Client: The target is large ribosomal subunit protein bL21 from Spirochaetota: MYALVEILGKQYKAVEGQTIQVDLINKMEEGSSLEYATVLAVVDENSAKFGTPYIADAKVKVTYVGDKKGDKIRVFKYEKRKGYRRTQGHRQRYSLITIDQIIA

The starting nanobody, numbered sequentially along its chain, is: EVQLLESGGGEVQPGGSLRLSCAASGFTFSFFFQSWYRQAPGKQREWVSVIIWDGDTKYAESVKGRFTISRDNAKNTLYLQMSSLRAEDTAVYYCARWGPEDGDPLGPSWGQGTLVTVKP

The two are predicted to dock like this:
Amino acid sequence: MYALVEILGKQYKAVEGQTIQVDLINKMEEGSSLEYATVLAVVDENSAKFGTPYIADAKVKVTYVGDKKGDKIRVFKYEKRKGYRRTQGHRQRYSLITIDQIIA
Amino acid sequence: EVQLLESGGGEVQPGGSLRLSCAASGFTFSFFFQSWYRQAPGKQREWVSVIIWDGDTKYAESVKGRFTISRDNAKNTLYLQMSSLRAEDTAVYYCARWGPEDGDPLGPSWGQGTLVTVKP
């Protein structure tokens, strides 16, 4: 059994006991508990329940583990007014959460 | 805007096969889960199959072993390979993408549907 949850506009697969990487959650204390009611689906071996868009009374309880930085990427920009190109460095930040419980 | 267009429906004899396609645009396939639903006349829309971004698939018990969901991320296309078709499989088949950002606050994004008729 797993839940499909929306966190900060993106979808994630939640399995109890797993730690997943998500987009950065604004300043959280390590070990803090979070609940997400944004459960799009609960999927079993032979069945699935889907919300419209969220399943009523469903939630996923998680523990905030910490933050991390992703790989460095280049952002290419062209400024039309000036007629030149430039490259910028960027590192996306992420948060790690452990899935404690799926309540469906 | 998210757009979904089903095709590949038609008439088929019992025991026959069809492959449904869903051409999608307005989102990146690999970031979302997709599903197939079907609706027979006078019945509620029912779930058929789901595929998620890691390639995991699940099926309703009534179609398990007969239907295979797949996708081609480069073509933004979802597929449903149907085999051993039965009269009870007659329905309009819909593909769906789930996401609250698609401008539909009441539910997922749906295609127009493609009719599958299994004639005795």
């Amino acid at each position: 059994m797993y839940a499909l949850v929306e966190i900060l506009g993106k979808q994630y697969k939640a399995v109890e006991g797993q730690t997943i990487q998500v987009d950065l959650i604004n300043k959280m204390e390590e070990g803090s508990s979070l609940e997400y009611a944004t459960v799009l689906a609960v999927v079993d071996e032979n069945s699935a329940k889907f919300g419209t868009p969220y399943i009523a009374d469903a939630k996923v309880k998680v523990t905030y583990v910490g933050d991390k930085k992703g790989d460095k990427i280049r952002v290419f920009k062209y400024e039309k007014r000036k007629g030149y190109r430039r490259t910028q460095g960027h590192r996306q930040r992420y948060s790690l959460i452990t899935i404690d419980q799926i309540i469906a | 805007e998210v757009q979904l267009l089903e095709s590949g429906g038609g008439e088929v004899q019992p025991g026959g096969s069809l492959r449904l396609s869903c051409a999608a645009s307005g989102f990146t396939f690999s970031f979302f889960f997709q599903s197939w639903y079907r609706q027979a006349p006078g019945k509620q829309r029912e779930w058929v199959s789901v595929i998620i971004w890691d390639g995991d698939t699940k099926y309703a018990e009534s179609v398990k072993g007969r239907f295979t969901i797949s996708r081609d991320n480069a073509k933004n296309t979802l597929y449903l390979q149907m085999s051993s078709l039965r009269a009870e499989d007659t329905a309009v088949y819909y593909c769906a993408r789930w996401g609250p950002e698609d401008g539909d606050p009441l539910g997922p994004s749906w295609g127009q549907g493609t009719l599958v008729t299994v004639k005795p």

Consultant: All structures and binding changes here are computed predictions, not laboratory measurements.

Client: What does p.Asp56Trp do? In the binder's CDR2, Asp56 hydrogen-bonds to target Tyr2.

Consultant: This variant is expected to be a much weaker binder than the start, which remains the baseline. Its placement on the target is uncertain. Tryptophan removes the carboxylate that can accept a hydrogen bond from tyrosine, and its bulk may also be hard to accommodate.

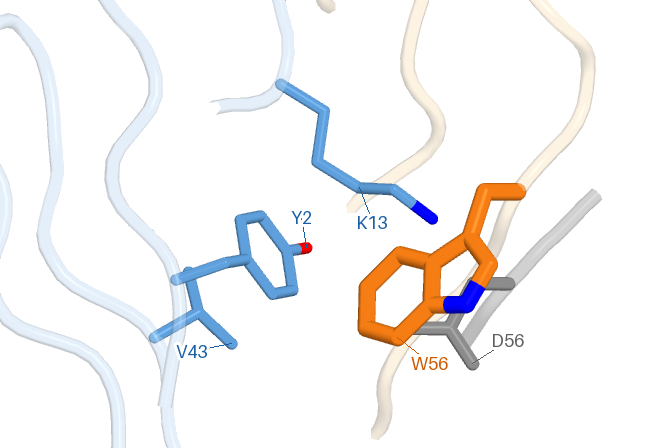
Close-up of p.Asp56Trp, with the old side chain gray, the new one orange, and target Tyr2, Lys13 and Val43 blue. Throughout, dashed lines are the polar contacts of just the one model drawn; some don't hold up in repeat predictions, and the text doesn't count them.

Client: How about p.Trp53Ile? This CDR2 tryptophan lies against target Leu4, Gln11, Tyr12 and Lys13.

Consultant: It ranks worse than the baseline, and no reliable complex emerges. Those target residues belong to strands, and isoleucine probably cannot cover them as a broad indole ring does.

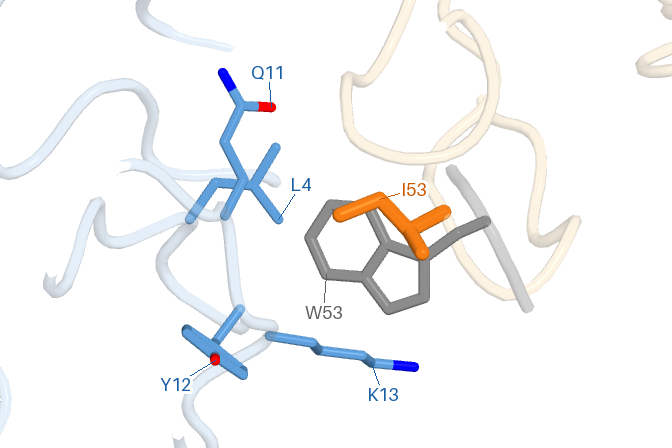
The p.Trp53Ile site is shown with target Leu4, Gln11, Tyr12 and Lys13.

Client: In CDR1, Phe33 contacts target Leu4, Gln11, Leu40 and Phe50. What happens with p.Phe33Ser?

Consultant: That substitution is computed to be strongly unfavorable. The model cannot place the binder with confidence, but a small polar serine would presumably leave this largely hydrophobic patch unfilled.

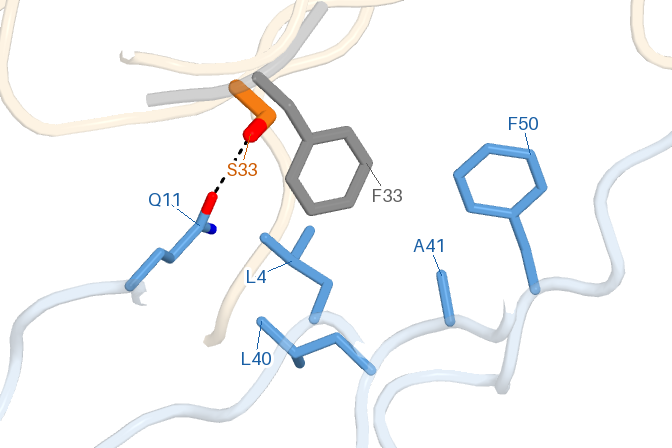
Target Leu4, Gln11, Leu40, Ala41 and Phe50 are drawn around p.Phe33Ser.

Client: And p.Phe33Glu, facing the same patch?

Consultant: It ranks far worse, with no dependable binding geometry. Glutamate is longer than serine, but burying a charge among leucines and a phenylalanine is likely to be costly.

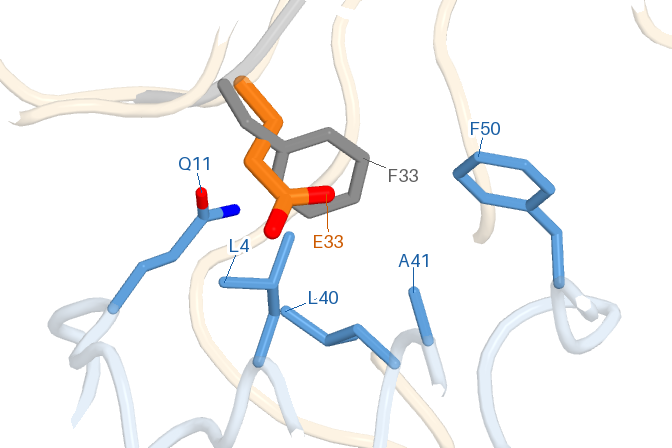
The p.Phe33Glu variant is laid onto the baseline's pose, with target Leu4, Gln11, Leu40, Ala41 and Phe50.

Client: Lys58 in CDR2 rests against target Val43, Asp44 and Glu45, forming a salt bridge with Glu45. What of p.Lys58Arg?

Consultant: It ranks about the same, so lysine stays. Arginine keeps the Val43 contact and exchanges the salt bridge for a hydrogen bond to the Asp44 backbone, while binder Trp98 loses its packing against target Gly51. The gains and losses may roughly cancel.

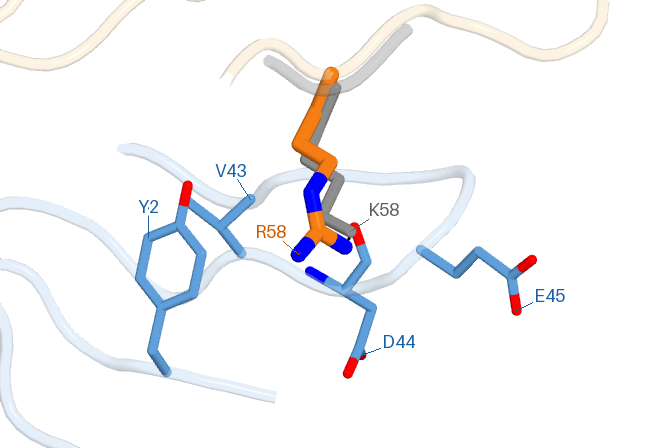
The p.Lys58Arg substitution appears beside target Tyr2, Val43, Asp44 and Glu45.

Client: What about p.Glu101Asp in CDR3, where the glutamate only grazes target Glu6 and Gly9?

Consultant: It is computed to be neutral and is not kept. The shorter aspartate has no consistent target contact, suggesting that those glancing contacts contribute little.

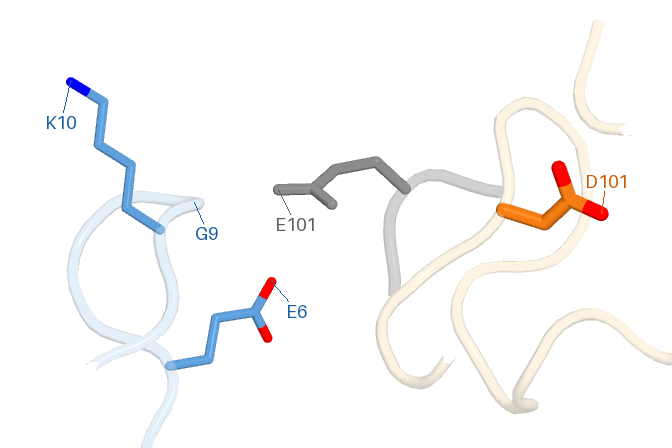
Target Glu6, Gly9 and Lys10 are shown near p.Glu101Asp.

Client: Also in CDR3, Gly107 brushes target Pro53. How does p.Gly107Asn fare?

Consultant: The variant is expected to be a weaker binder. Its position is unresolved, so contacts cannot explain the result. Glycine may permit a loop shape or a close approach that asparagine hinders.

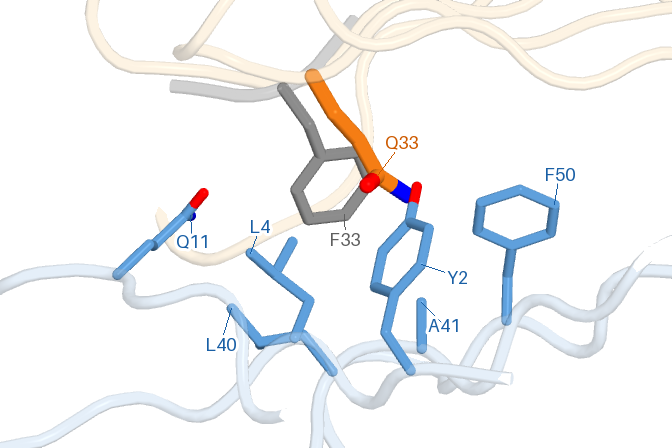
The p.Gly107Asn site is drawn with target Thr52 and Pro53.

Client: What does p.Phe33Gln do where the binder's ring meets target Leu4, Gln11, Leu40 and Phe50?

Consultant: It ranks far worse and yields no trustworthy complex. Glutamine is uncharged, so charge alone cannot account for the losses here. Serine, glutamate and glutamine all lack the hydrophobic ring, which is the likelier explanation.

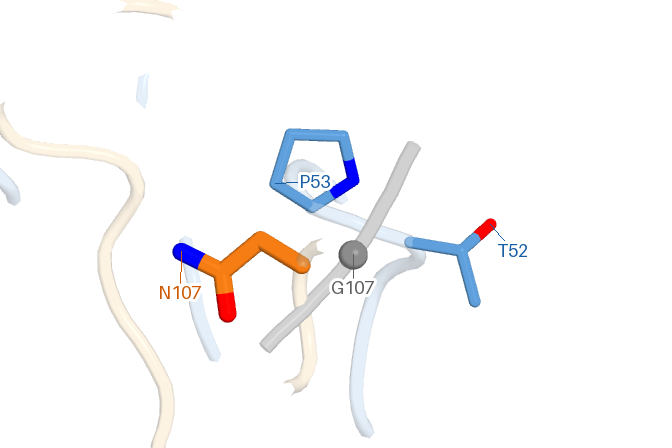
Target Tyr2, Leu4, Gln11, Leu40, Ala41 and Phe50 accompany p.Phe33Gln.

Client: And p.Trp53Ser, at the binder position covering target Leu4 and Gln11 through Lys13?

Consultant: This is computed to be unfavorable, with the binder's orientation left in doubt. Serine probably offers too little surface to stand in for the indole.

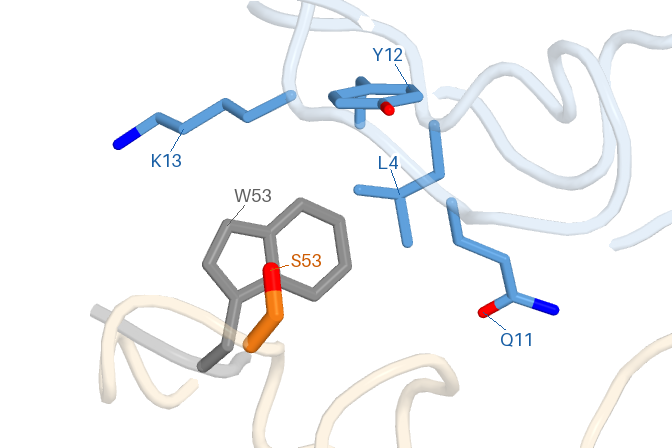
The p.Trp53Ser substitution is shown against target Leu4, Gln11, Tyr12 and Lys13.

Client: How does p.Lys58Tyr compare? It replaces the binder lysine that pairs with target Glu45.

Consultant: It is expected to be a much weaker binder, and its contacts cannot be read reliably. Arginine gives up that salt bridge without penalty, so the trouble may be fitting a rigid ring beside target Val43 through Glu45.

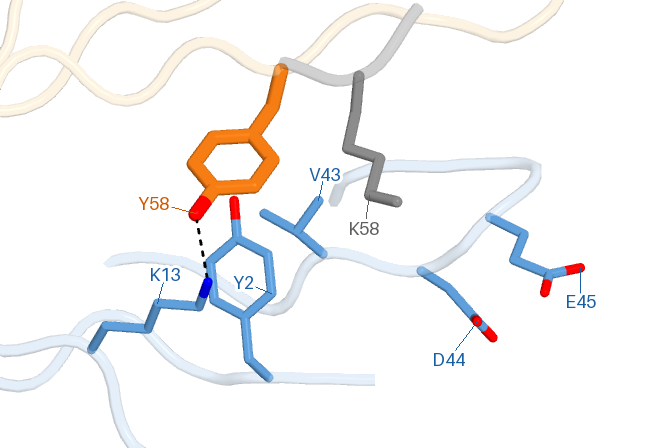
Target Tyr2, Lys13, Val43, Asp44 and Glu45 are drawn with p.Lys58Tyr.

Client: Then what about p.Lys58Ala, which shortens the side chain lying along that same stretch?

Consultant: Its ranking is essentially unchanged, and the baseline keeps lysine. Alanine only skims target Val43, Asp44 and Glu45, and binder Asp56 loses its hydrogen bond to target Tyr2. Both that bond and the lysine's salt bridge thus look dispensable, which points toward bulk as the problem with Tyr58 and Trp56 in the binder.

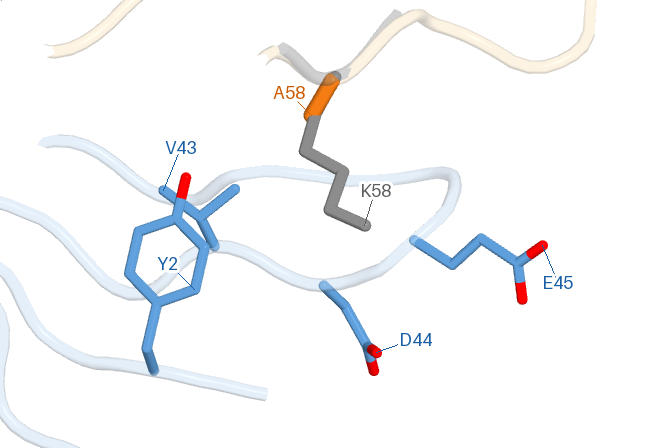
The p.Lys58Ala site appears with target Tyr2, Val43, Asp44 and Glu45.

Client: What does p.Trp53Leu give, in place of the ring lying over target Leu4, Gln11, Tyr12 and Lys13?

Consultant: It ranks worse, without a well-defined complex. Leucine and isoleucine both fall short, as serine does, so hydrophobicity alone seems insufficient. A large, flat side chain probably matters.

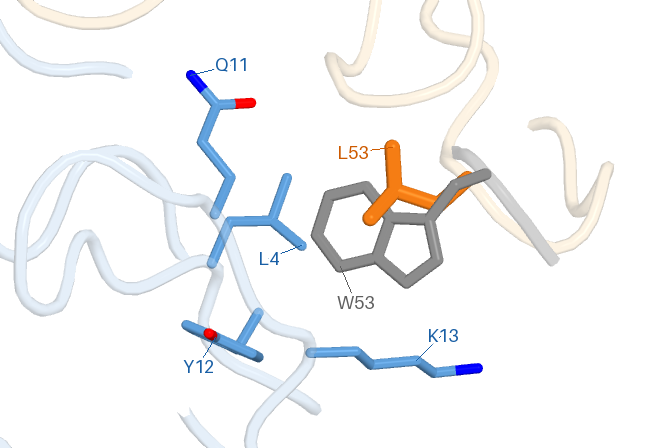
Target Leu4, Gln11, Tyr12 and Lys13 are displayed around p.Trp53Leu.

Client: Phe31 in CDR1 makes only marginal contact with target Gln11. What happens with p.Phe31Met?

Consultant: The substitution is computed to be favorable and enters the baseline. Methionine touches Gln11 just as lightly, while Pro108 in CDR3 gains packing against target Thr52. The local contacts do not explain the gain, though a flexible side chain might let the binder's loops settle differently.

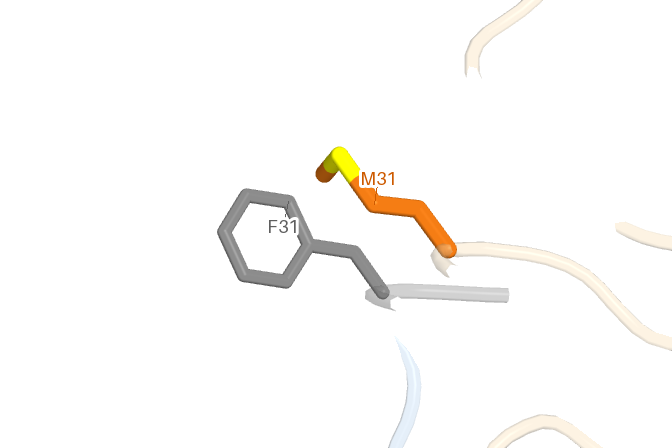
Close-up of p.Phe31Met, with no target residue near enough to be drawn.

Client: Its neighbor Phe32 just reaches target Gln11 in this baseline. What about p.Phe32Leu?

Consultant: This variant is expected to be a stronger binder, so Leu32 is carried forward with Met31. The leucine packs against Gln11, although binder Ile52 loses contact with target Lys13. A smaller, branched side chain may fit against the glutamine more readily than the ring does.

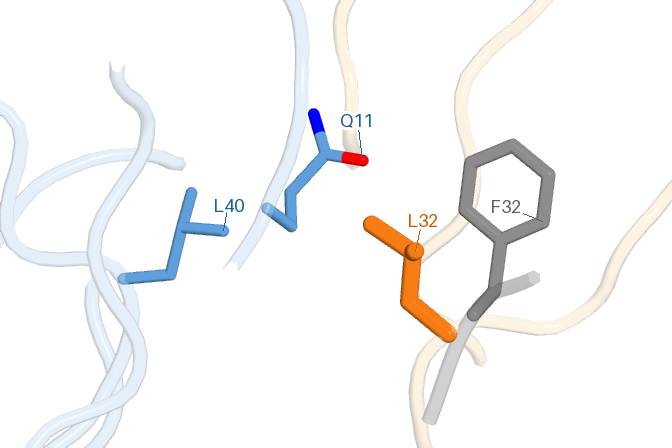
The p.Phe32Leu substitution is drawn with target Gln11 and Leu40.

Client: Binder Trp53 still contacts target Leu4, Gln11, Tyr12 and Lys13. How does p.Trp53Glu do?

Consultant: It ranks far worse than the baseline, and no credible arrangement is predicted. Although target Lys13 offers a nearby positive charge, losing the ring and bringing a carboxylate toward Leu4 probably outweigh any attraction.

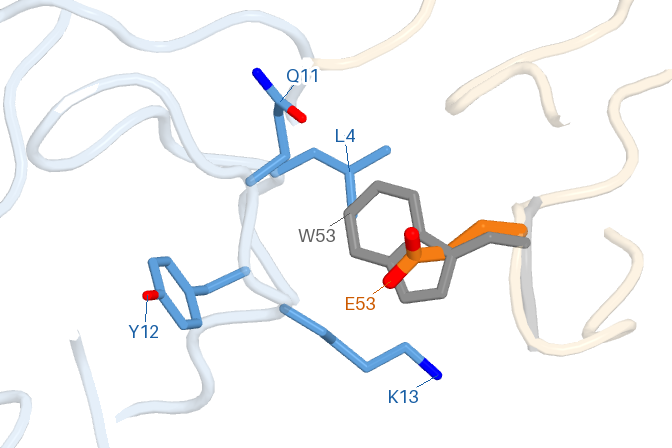
The p.Trp53Glu variant is laid onto the baseline's pose, with target Leu4, Gln11, Tyr12 and Lys13.

Client: In CDR3, Pro100 contacts target Glu6 in the starting design but has no consistent partner in this baseline. What does p.Pro100Ile do?

Consultant: It ranks better and becomes the baseline. Ile100 packs against target Gln11, and binder Pro105 gains contacts with target Glu6, Leu40 and Pro53, while binder Leu106 loses its contact with target Tyr54. Removing proline's backbone constraint may let CDR3 reseat itself, so the benefit could come from the loop as well as the new side chain.

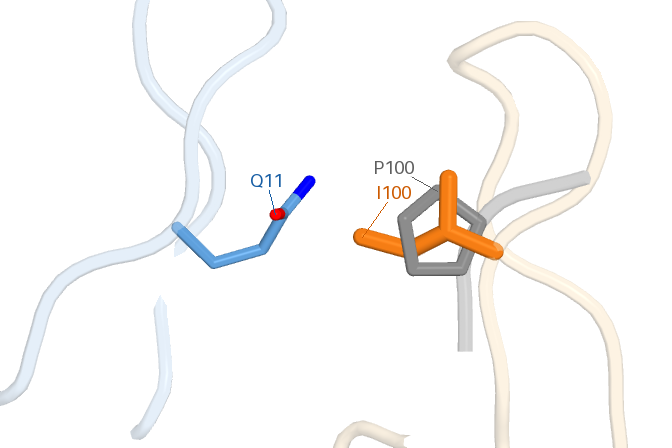
Target Gln11 is shown beside p.Pro100Ile.

Client: On this baseline, binder Trp53 rests on target Leu4, Gln11 and Tyr12. How does p.Trp53Ser behave here?

Consultant: It is computed to be unfavorable. Serine makes no lasting target contact, and two other contacts disappear: binder Ile52 with target Tyr2, and binder Glu61 with target Asn46. The tryptophan may therefore help position other parts of the binder.

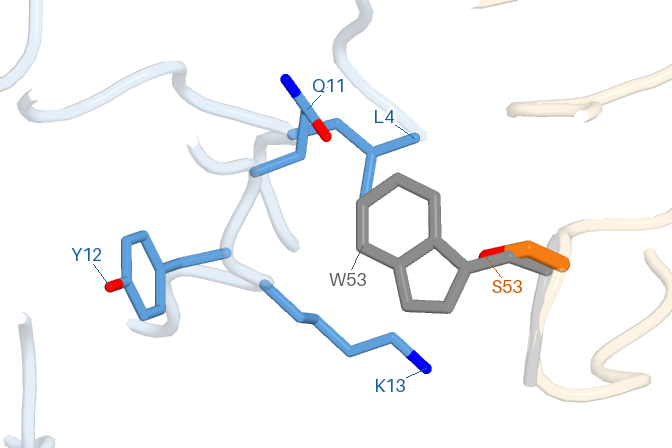
The p.Trp53Ser site is pictured with target Leu4, Gln11, Tyr12 and Lys13.

Client: And p.Trp53Ile, replacing that same ring on this baseline?

Consultant: The variant is expected to be a weaker binder, so tryptophan stays. Isoleucine does not consistently touch the target, apparently lacking the reach to cover those strand residues.

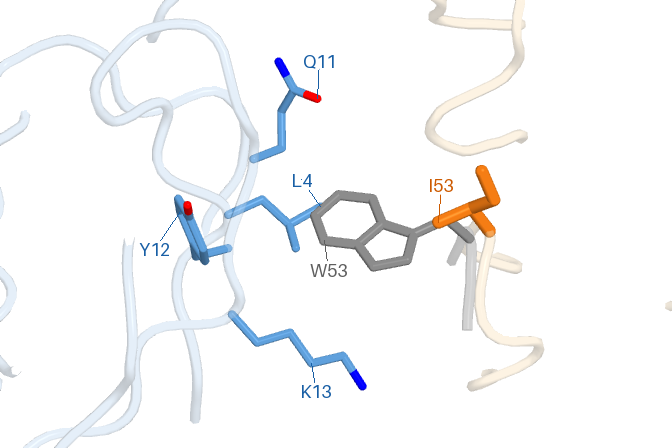
Target Leu4, Gln11, Tyr12 and Lys13 are pictured around p.Trp53Ile.

Client: Which design ranks best overall?

Consultant: The one carrying p.Phe31Met + p.Phe32Leu + p.Pro100Ile. It ranks far better than the start, and its interface is predicted with confidence. Its sequence is: EVQLLESGGGEVQPGGSLRLSCAASGFTFSMLFQSWYRQAPGKQREWVSVIIWDGDTKYAESVKGRFTISRDNAKNTLYLQMSSLRAEDTAVYYCARWGIEDGDPLGPSWGQGTLVTVKP

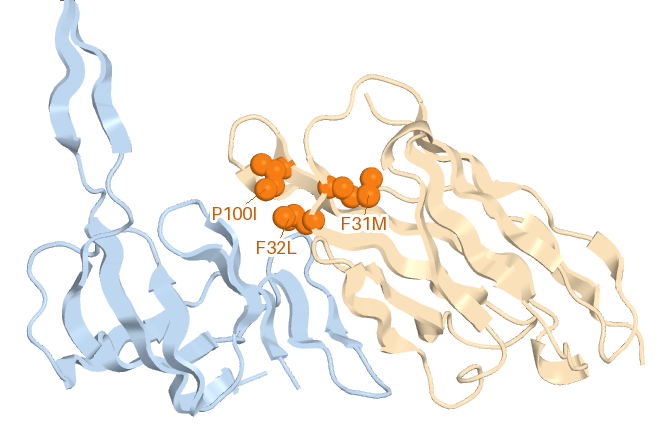
The whole final complex is shown with the target pale blue, the binder pale orange, and side chains that differ from the start as orange spheres.

Client: What does this target want from a binder?

Consultant: The predictions favor aromatic anchors on its strands: binder Phe33 against target Leu4, Leu40, Ala41 and Phe50, and binder Trp53 across target Leu4, Gln11 and Tyr12. The binder's Tyr37, Trp47, Val50 and Trp98 also gather around target Phe50, though no variant tests them. Beside these anchors, nonaromatic hydrophobic side chains are favored: methionine at binder position 31, and leucine at 32 and isoleucine at 100 against target Gln11.

Among the polar contacts, binder Asp54 and Asp56 pair with target Lys13, and binder Lys58 and Lys64 with target Glu45. Not every salt bridge seems necessary, since position 58 tolerates arginine or alanine in the starting design.

In the binder, the predictions argue against polar replacements at 33, smaller side chains and especially glutamate at 53, bulky rings at 56 or 58, and asparagine in place of Gly107.